Q: How does a binder grip an exposed strand edge, where backbone groups need hydrogen bonds and greasy patches lie among charges? That is the problem posed by this UspA domain-containing protein.

Target: MDYTAMSAQPLRRQTLVLVTDQFQCERMIKAGRAIAGITHTQLRVFHICAEGRTSDPAALQYLYNSAKENGSVLEIAYNSDFMGAITETLESTNTVNVITGQPGDEDSVLYTLWSRFPGIKFFTADADGRLDMVSTVRVAE

Starting minibinder: MTVSIKEEKEGSRWRLYVYDDGDGEPRFIVDYDEDTGRLIIYPYSDEDATAEELKAALERLGLR

Predicted starting complex, target first:
Amino acid sequence: MDYTAMSAQPLRRQTLVLVTDQFQCERMIKAGRAIAGITHTQLRVFHICAEGRTSDPAALQYLYNSAKENGSVLEIAYNSDFMGAITETLESTNTVNVITGQPGDEDSVLYTLWSRFPGIKFFTADADGRLDMVSTVRVAE
Amino acid sequence: MTVSIKEEKEGSRWRLYVYDDGDGEPRFIVDYDEDTGRLIIYPYSDEDATAEELKAALERLGLR
């Protein structure tokens, strides 16, 4: 029996921390851990690396060790289609909370993500790791 | 220091068991699926990973 094939992890409710800025990841991960504790969900840390980009081992070390210290595995998608990678992991798991950084501008893919998954609670984190829940924000198109 | 890797591959899926110089249990485990580009690193030891261990794992998978 394959050990990984026995896992029921996709069925368990999850809190996902989406890391796009490796330098500020620890505060986001700790905030995600707090949300996971309150909601009784499994914490996951997810990073997207564009295809063809070299993974910096020091940055990866920091991200992995930060996830480990907070009780999470580290998952990486090597995919230049960031929206596609996020959508795929949300559709293939029982994710109920998502923590991200803040949108960089009015064209941020985060607005699309929020509208596509209205049943997911989205939180944005600032540089200090303070969370704001997005459920009060509506995307008008 | 020397990084040792035990590799298992079935089709497009890899599992790497990553060890430091010592005997015993892995420091961490890496699952990788070539078809989806998805990689998962599972902690196995309480100790932090080194950049050298992580680099060796990525190089074995061709992801350097």

A: The binder pairs its fourth strand with target L74, I76 and Y78, while its helix meets target P57, L60 and Q61. All structures and binding outcomes here are computed predictions, not measurements.

Q: What does L39I/D48S/L54K do? Binder L39 touches target I76 and Y78, loop residue D48 pairs with target K68, and helical L54 meets target L60 and Q61.

A: It is predicted to impair binding greatly. No reliable complex emerges, so contacts cannot explain why, though burying lysine at 54 could be costly.

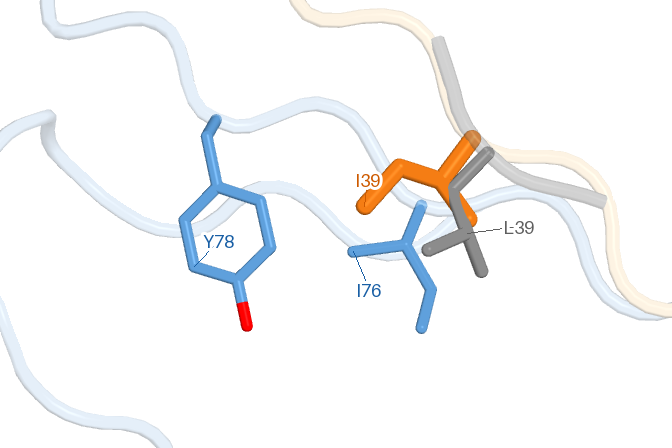
L39I beside target I76 and Y78, with the old side chain gray, the new one orange and target residues blue. The close-ups each come from a single predicted structure, whose polar contacts are dashed; the text counts only contacts that most of the models share.

Q: And S45N/E47F/K55R, again from the start? Loop residues S45 and E47 graze target K68, and K55 rests on target P57.

A: Predicted binding is about unchanged, so the start stays. N45 makes a backbone hydrogen bond with target Y3, while F47 and R55 repeat the old contacts.

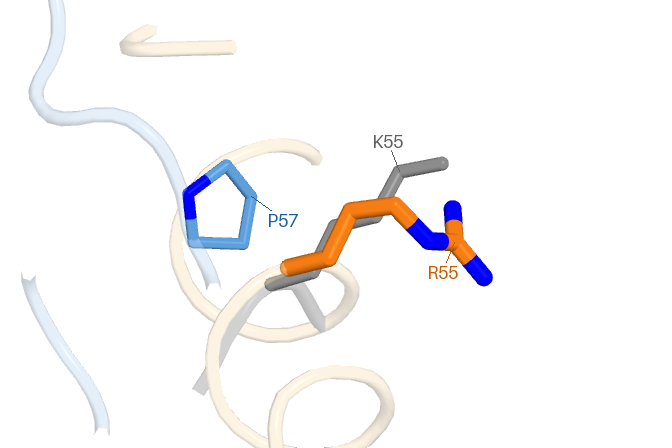
K55R beside target P57.

Q: What about F28D/D31V/A49L? In the binder's third strand, F28 grazes target Y64 and D31 has no lasting contact. Loop residue A49 touches target Y64 and makes backbone hydrogen bonds with Q61 and N65.

A: This mutant is expected to be a much weaker binder. L49 loses those contacts, perhaps because leucine is too bulky, although F28D could also disturb the fold.

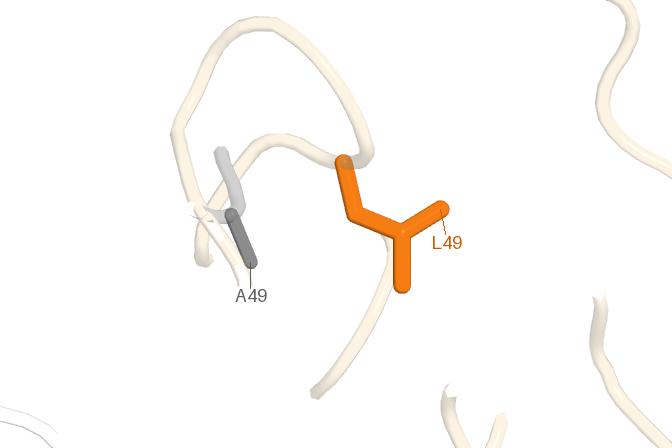
A49L, with the old binder laid onto the new pose and no target residue close enough to draw.

Q: How does T36L/L39Y/K55R fare? Loop residue T36 skims target E88, L39 lies against target I76 and Y78, and K55 meets target P57.

A: It underperforms in silico. All three positions keep their partners, leaving the cause unclear; tyrosine may fit awkwardly at 39.

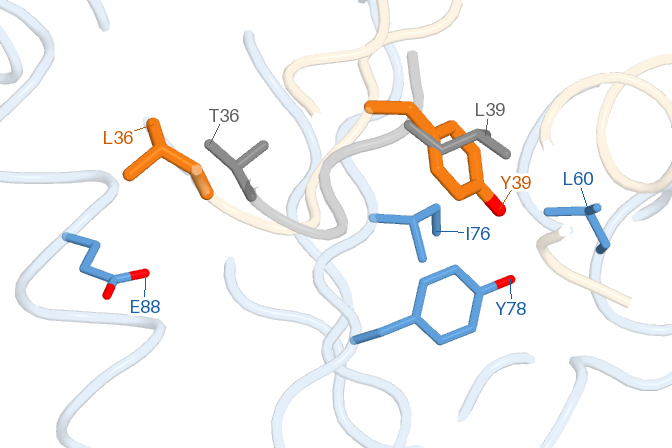
L39Y and T36L with target L60, I76, Y78 and E88.

Q: And Y17F/T36W/L39M? Y17, in the binder's second strand, has no lasting target contact; T36 again skims target E88, and L39 meets target I76 and Y78.

A: It is predicted to improve binding and becomes the best design so far. W36 lies against target E88, M39 keeps leucine's contacts, and binder Y32 and I41 reach target Y78 and L60, respectively. Flexible methionine may help its neighbors settle, but no swap can be credited alone.

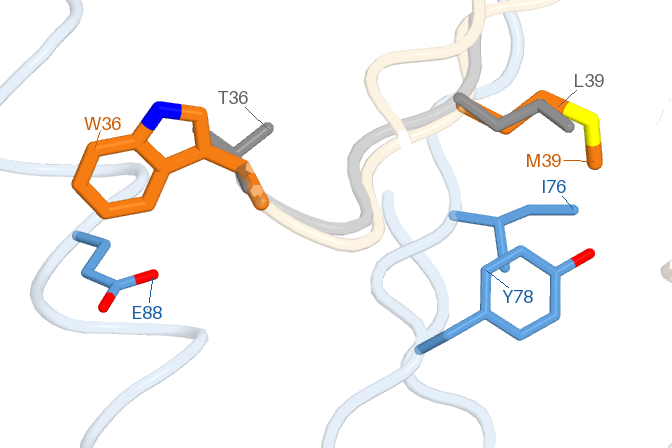
L39M and T36W with target I76, Y78 and E88.

Q: Building on that, what of E10M/I40Y/L58W? E10 sits away from the interface, strand residue I40 touches target V73 and E75, and helical L58 meets target S55, P57 and L60.

A: It is predicted to weaken binding sharply. Y40 hydrogen-bonds to target E75 but leaves V73, and W58 meets target L60 and Y78. Binder I41 loses target L60, suggesting that the rings disrupt nearby packing.

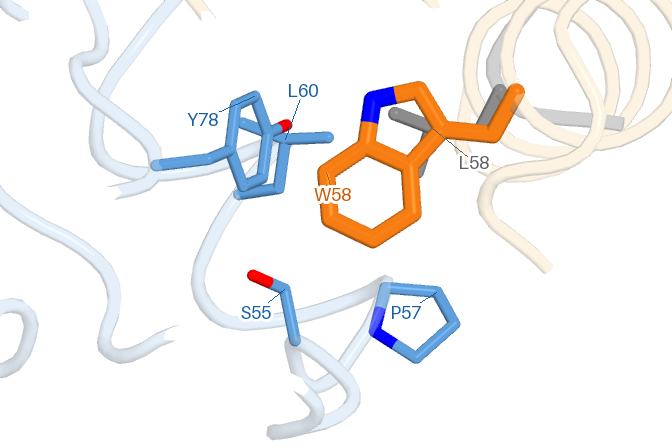
L58W among target S55, P57, L60 and Y78.

Q: What about M39I/I40N/A49S? M39 touches target I76 and Y78, I40 covers target V73 and E75, and A49 sits against target Y64.

A: It underperforms heavily in silico. I39 and S49 keep their contacts, but N40 loses target V73, and binder Y32 and R38 lose target Y78 and F46. Branching near the backbone at 39 or polarity at 40 may be responsible.

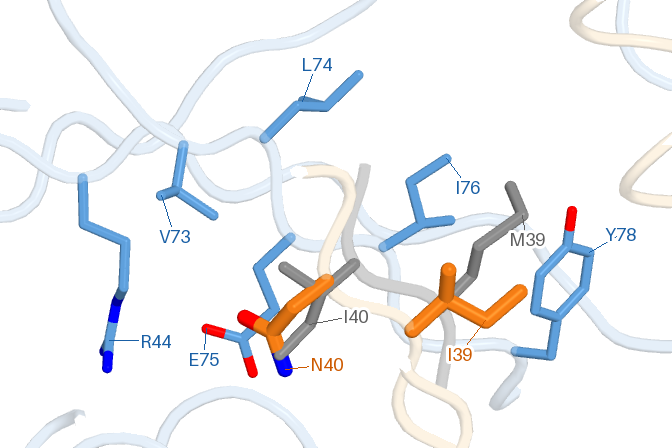
M39I and I40N with target V73, E75, I76 and Y78.

Q: And I40F/D48L/K55Q? I40 meets target V73 and E75, D48 forms a salt bridge with target K68, and K55 touches target P57.

A: It performs about equally in silico and is not kept. F40 retains target E75, L48 meets target N65 and E69, and Q55 retains target P57. Losing the salt bridge may be offset by removing a negative charge near target E69.

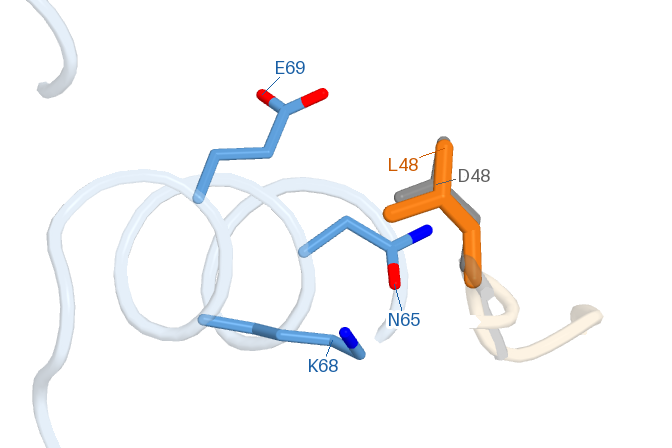
D48L with target N65, K68 and E69.

Q: What happens with D31E/G37R/L63V? D31 grazes target M6, G37 pairs with the backbone of target Y78, and tail residue L63 touches that same tyrosine.

A: Predicted binding hardly moves, and the swaps are dropped. R37 adds a salt bridge to target E51, E31 meets target Y3, and V63 retains target Y78. The new charge pair may gain little over contact with water.

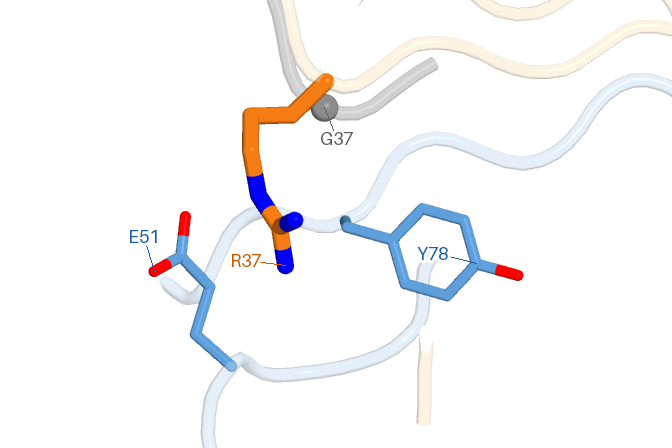
G37R with target E51 and Y78.

Q: And E10H/R38D/L58E? E10 is off the interface, and L58 meets target S55, P57 and L60. Binder R38 touches target F46 and A77, bridges E75 and E88, and hydrogen-bonds to A85 and T89.

A: This mutant is predicted to diminish binding. D38 merely brushes target I76 and A77, while E58 keeps target L60 and hydrogen-bonds to Y78. Replacing arginine's network with an acid near other acids probably contributes.

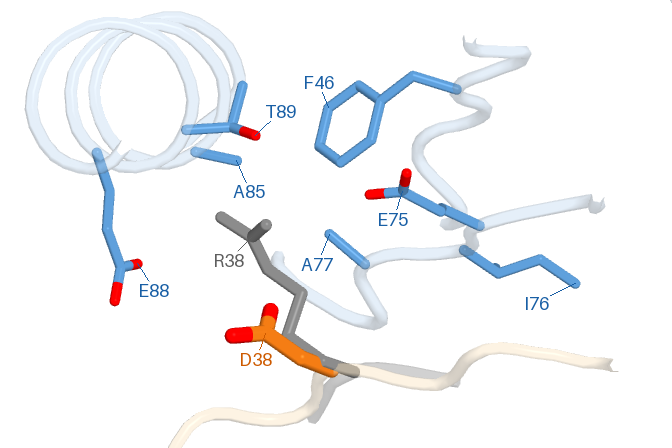
R38D with target F46, E75, A77, A85, E88 and T89.

Q: How about I40E/Y44F/E47L? I40 covers target V73 and E75, while loop residues Y44 and E47 skim target Y64 and K68.

A: It is expected to be a weaker binder. F44 meets target Y3, and L47 stays peripheral. E40 pairs with target R44 but loses V73 and sits beside E75, where repulsion may outweigh the gain.

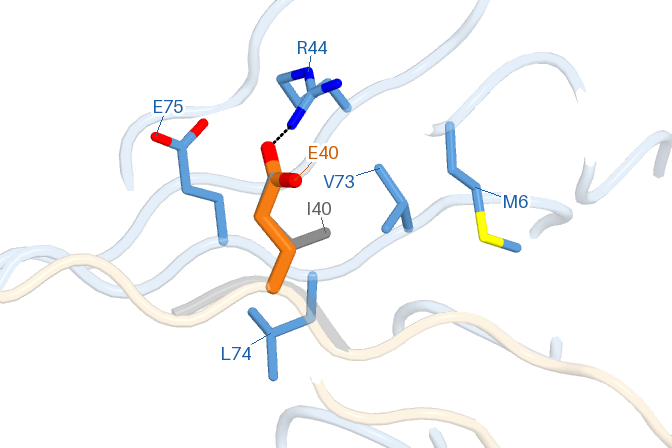
I40E with target R44, V73 and E75.

Q: And D31N/I40L/Y42F? D31 grazes target M6, I40 meets target V73 and E75, and strand residue Y42 also touches V73.

A: Binding is predicted to stay similar, so nothing carries forward. N31 meets target M6, L40 touches target M6, S7 and E75, and F42 retains target V73. These conservative swaps seem to offer equivalent packing.

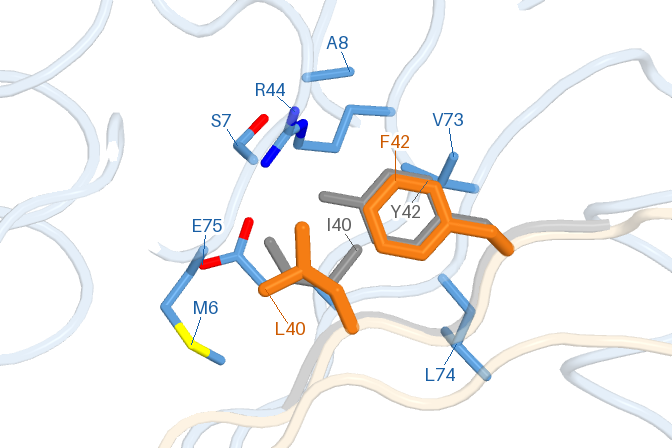
I40L and Y42F with target M6, S7, V73 and E75.

Q: What does Y32L/M39I/P43A do? Y32 touches target Y78, M39 meets target I76 and Y78, and strand residue P43 nestles among target Y64, K68, S72 and V73.

A: It is predicted to impair binding severely. I39 keeps its partners, but L32 loses contact and A43 retains only target K68. The smaller side chains probably leave gaps, and isoleucine may contribute.

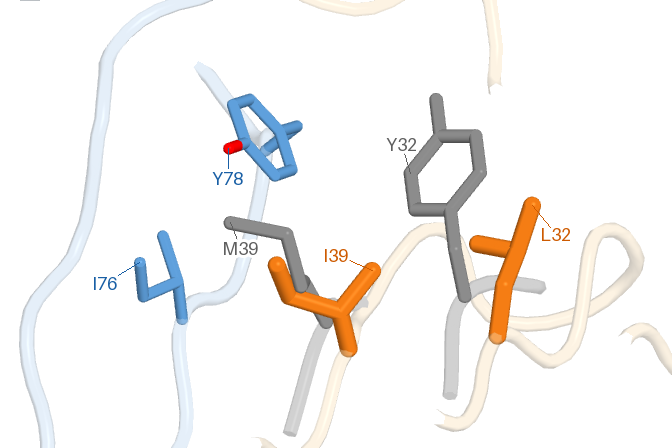
M39I and Y32L with target I76 and Y78.

Q: And R15Y/E47S/A51E? Strand residue R15 skims target M6, E47 skims target K68, and helical A51 lightly touches target P57 and Q61.

A: It underperforms in silico. Y15 makes no lasting contact, S47 stays peripheral, and binder E51 meets target P57 and A58. Binder R38 loses target F46, A85 and T89, perhaps because the binder shifts.

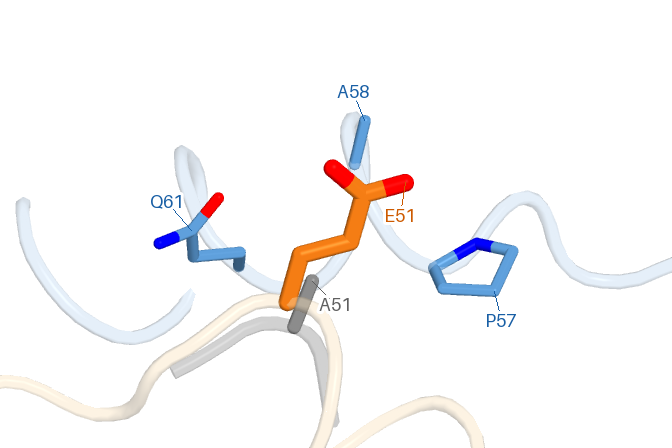
A51E with target P57, A58 and Q61.

Q: What about W36R/Y42S/R64L? W36 rests on target E88, Y42 touches target V73, and terminal R64 grazes target T54 and S55.

A: It is predicted to strengthen binding and becomes the best design so far. R36 forms a salt bridge with target E88, L64 lies against target P57, and S42 only brushes target Y64 and V73. Charge pairing and nonpolar contact plausibly help, though their effects cannot be separated.

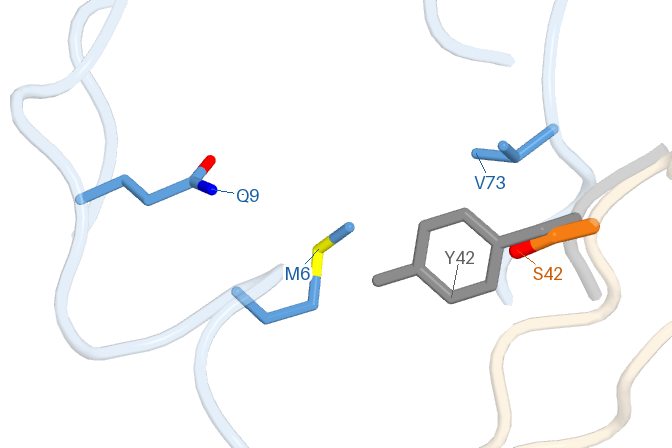
Y42S with target M6, Q9 and V73.

Q: From there, how does D46Q/D48S/L54Y fare? D46 has a backbone hydrogen bond with target K68, D48 pairs with that lysine, and L54 meets target L60 and Q61.

A: It is expected to be a far weaker binder. Q46 keeps its bond, S48 loses the salt bridge, and Y54 meets target Q61 and Y64. Both Y54 and binder I41 are off target L60, so disrupted packing there is a plausible cause.

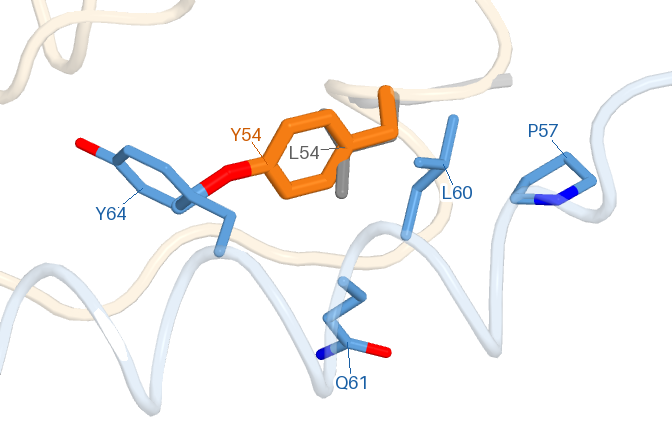
L54Y with target P57, L60, Q61 and Y64.

Q: And E47K/D48L/A51P? E47 skims target K68, D48 meets target N65 and K68, and A51 grazes target P57, A58 and Q61.

A: Predicted binding stays level, and the mutant is not kept. K47 remains peripheral, P51 touches target Q61, and L48 meets target N65 and E69, again suggesting a replaceable salt bridge.

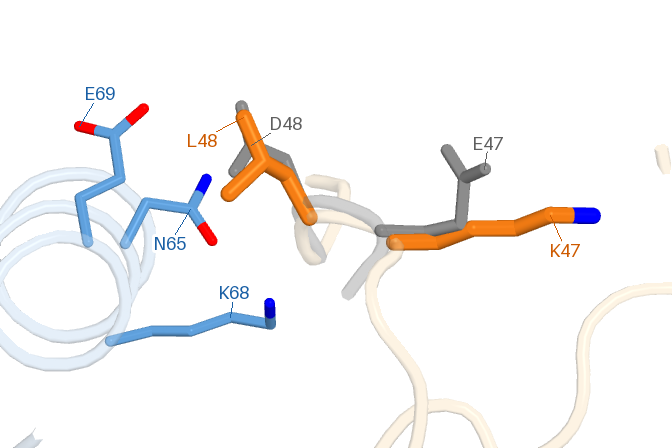
D48L and E47K with target N65, K68 and E69.

Q: Which design is best overall?

A: The one carrying Y17F/T36R/L39M/Y42S/R64L, which is expected to be a much stronger binder than the start.

Its sequence: MTVSIKEEKEGSRWRLFVYDDGDGEPRFIVDYDEDRGRMIISPYSDEDATAEELKAALERLGLL

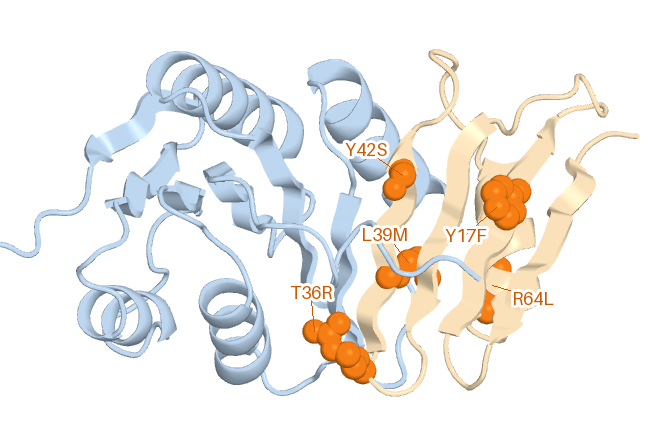
The final complex, with the target pale blue, the binder pale orange and side chains that differ from the start as orange spheres.

Q: What does this target want from a binder?

A: The predictions favor a strand paired through binder positions 37, 39 and 41, with arginines at 36 and 38 facing the target's acids, methionine at 39 and a hydrophobic residue at 40. Around it, they favor binder Y32 against target Y78, proline at 43, alanine at 49, and leucines at 54, 58 and 64 over the target's P57 and L60 patch.

Because the swaps come in groups, each preference is an inference. With that caution, the predictions argue against acids at binder 38, 40 or 51, isoleucine or tyrosine at 39, and charges or large rings at 54 and 58.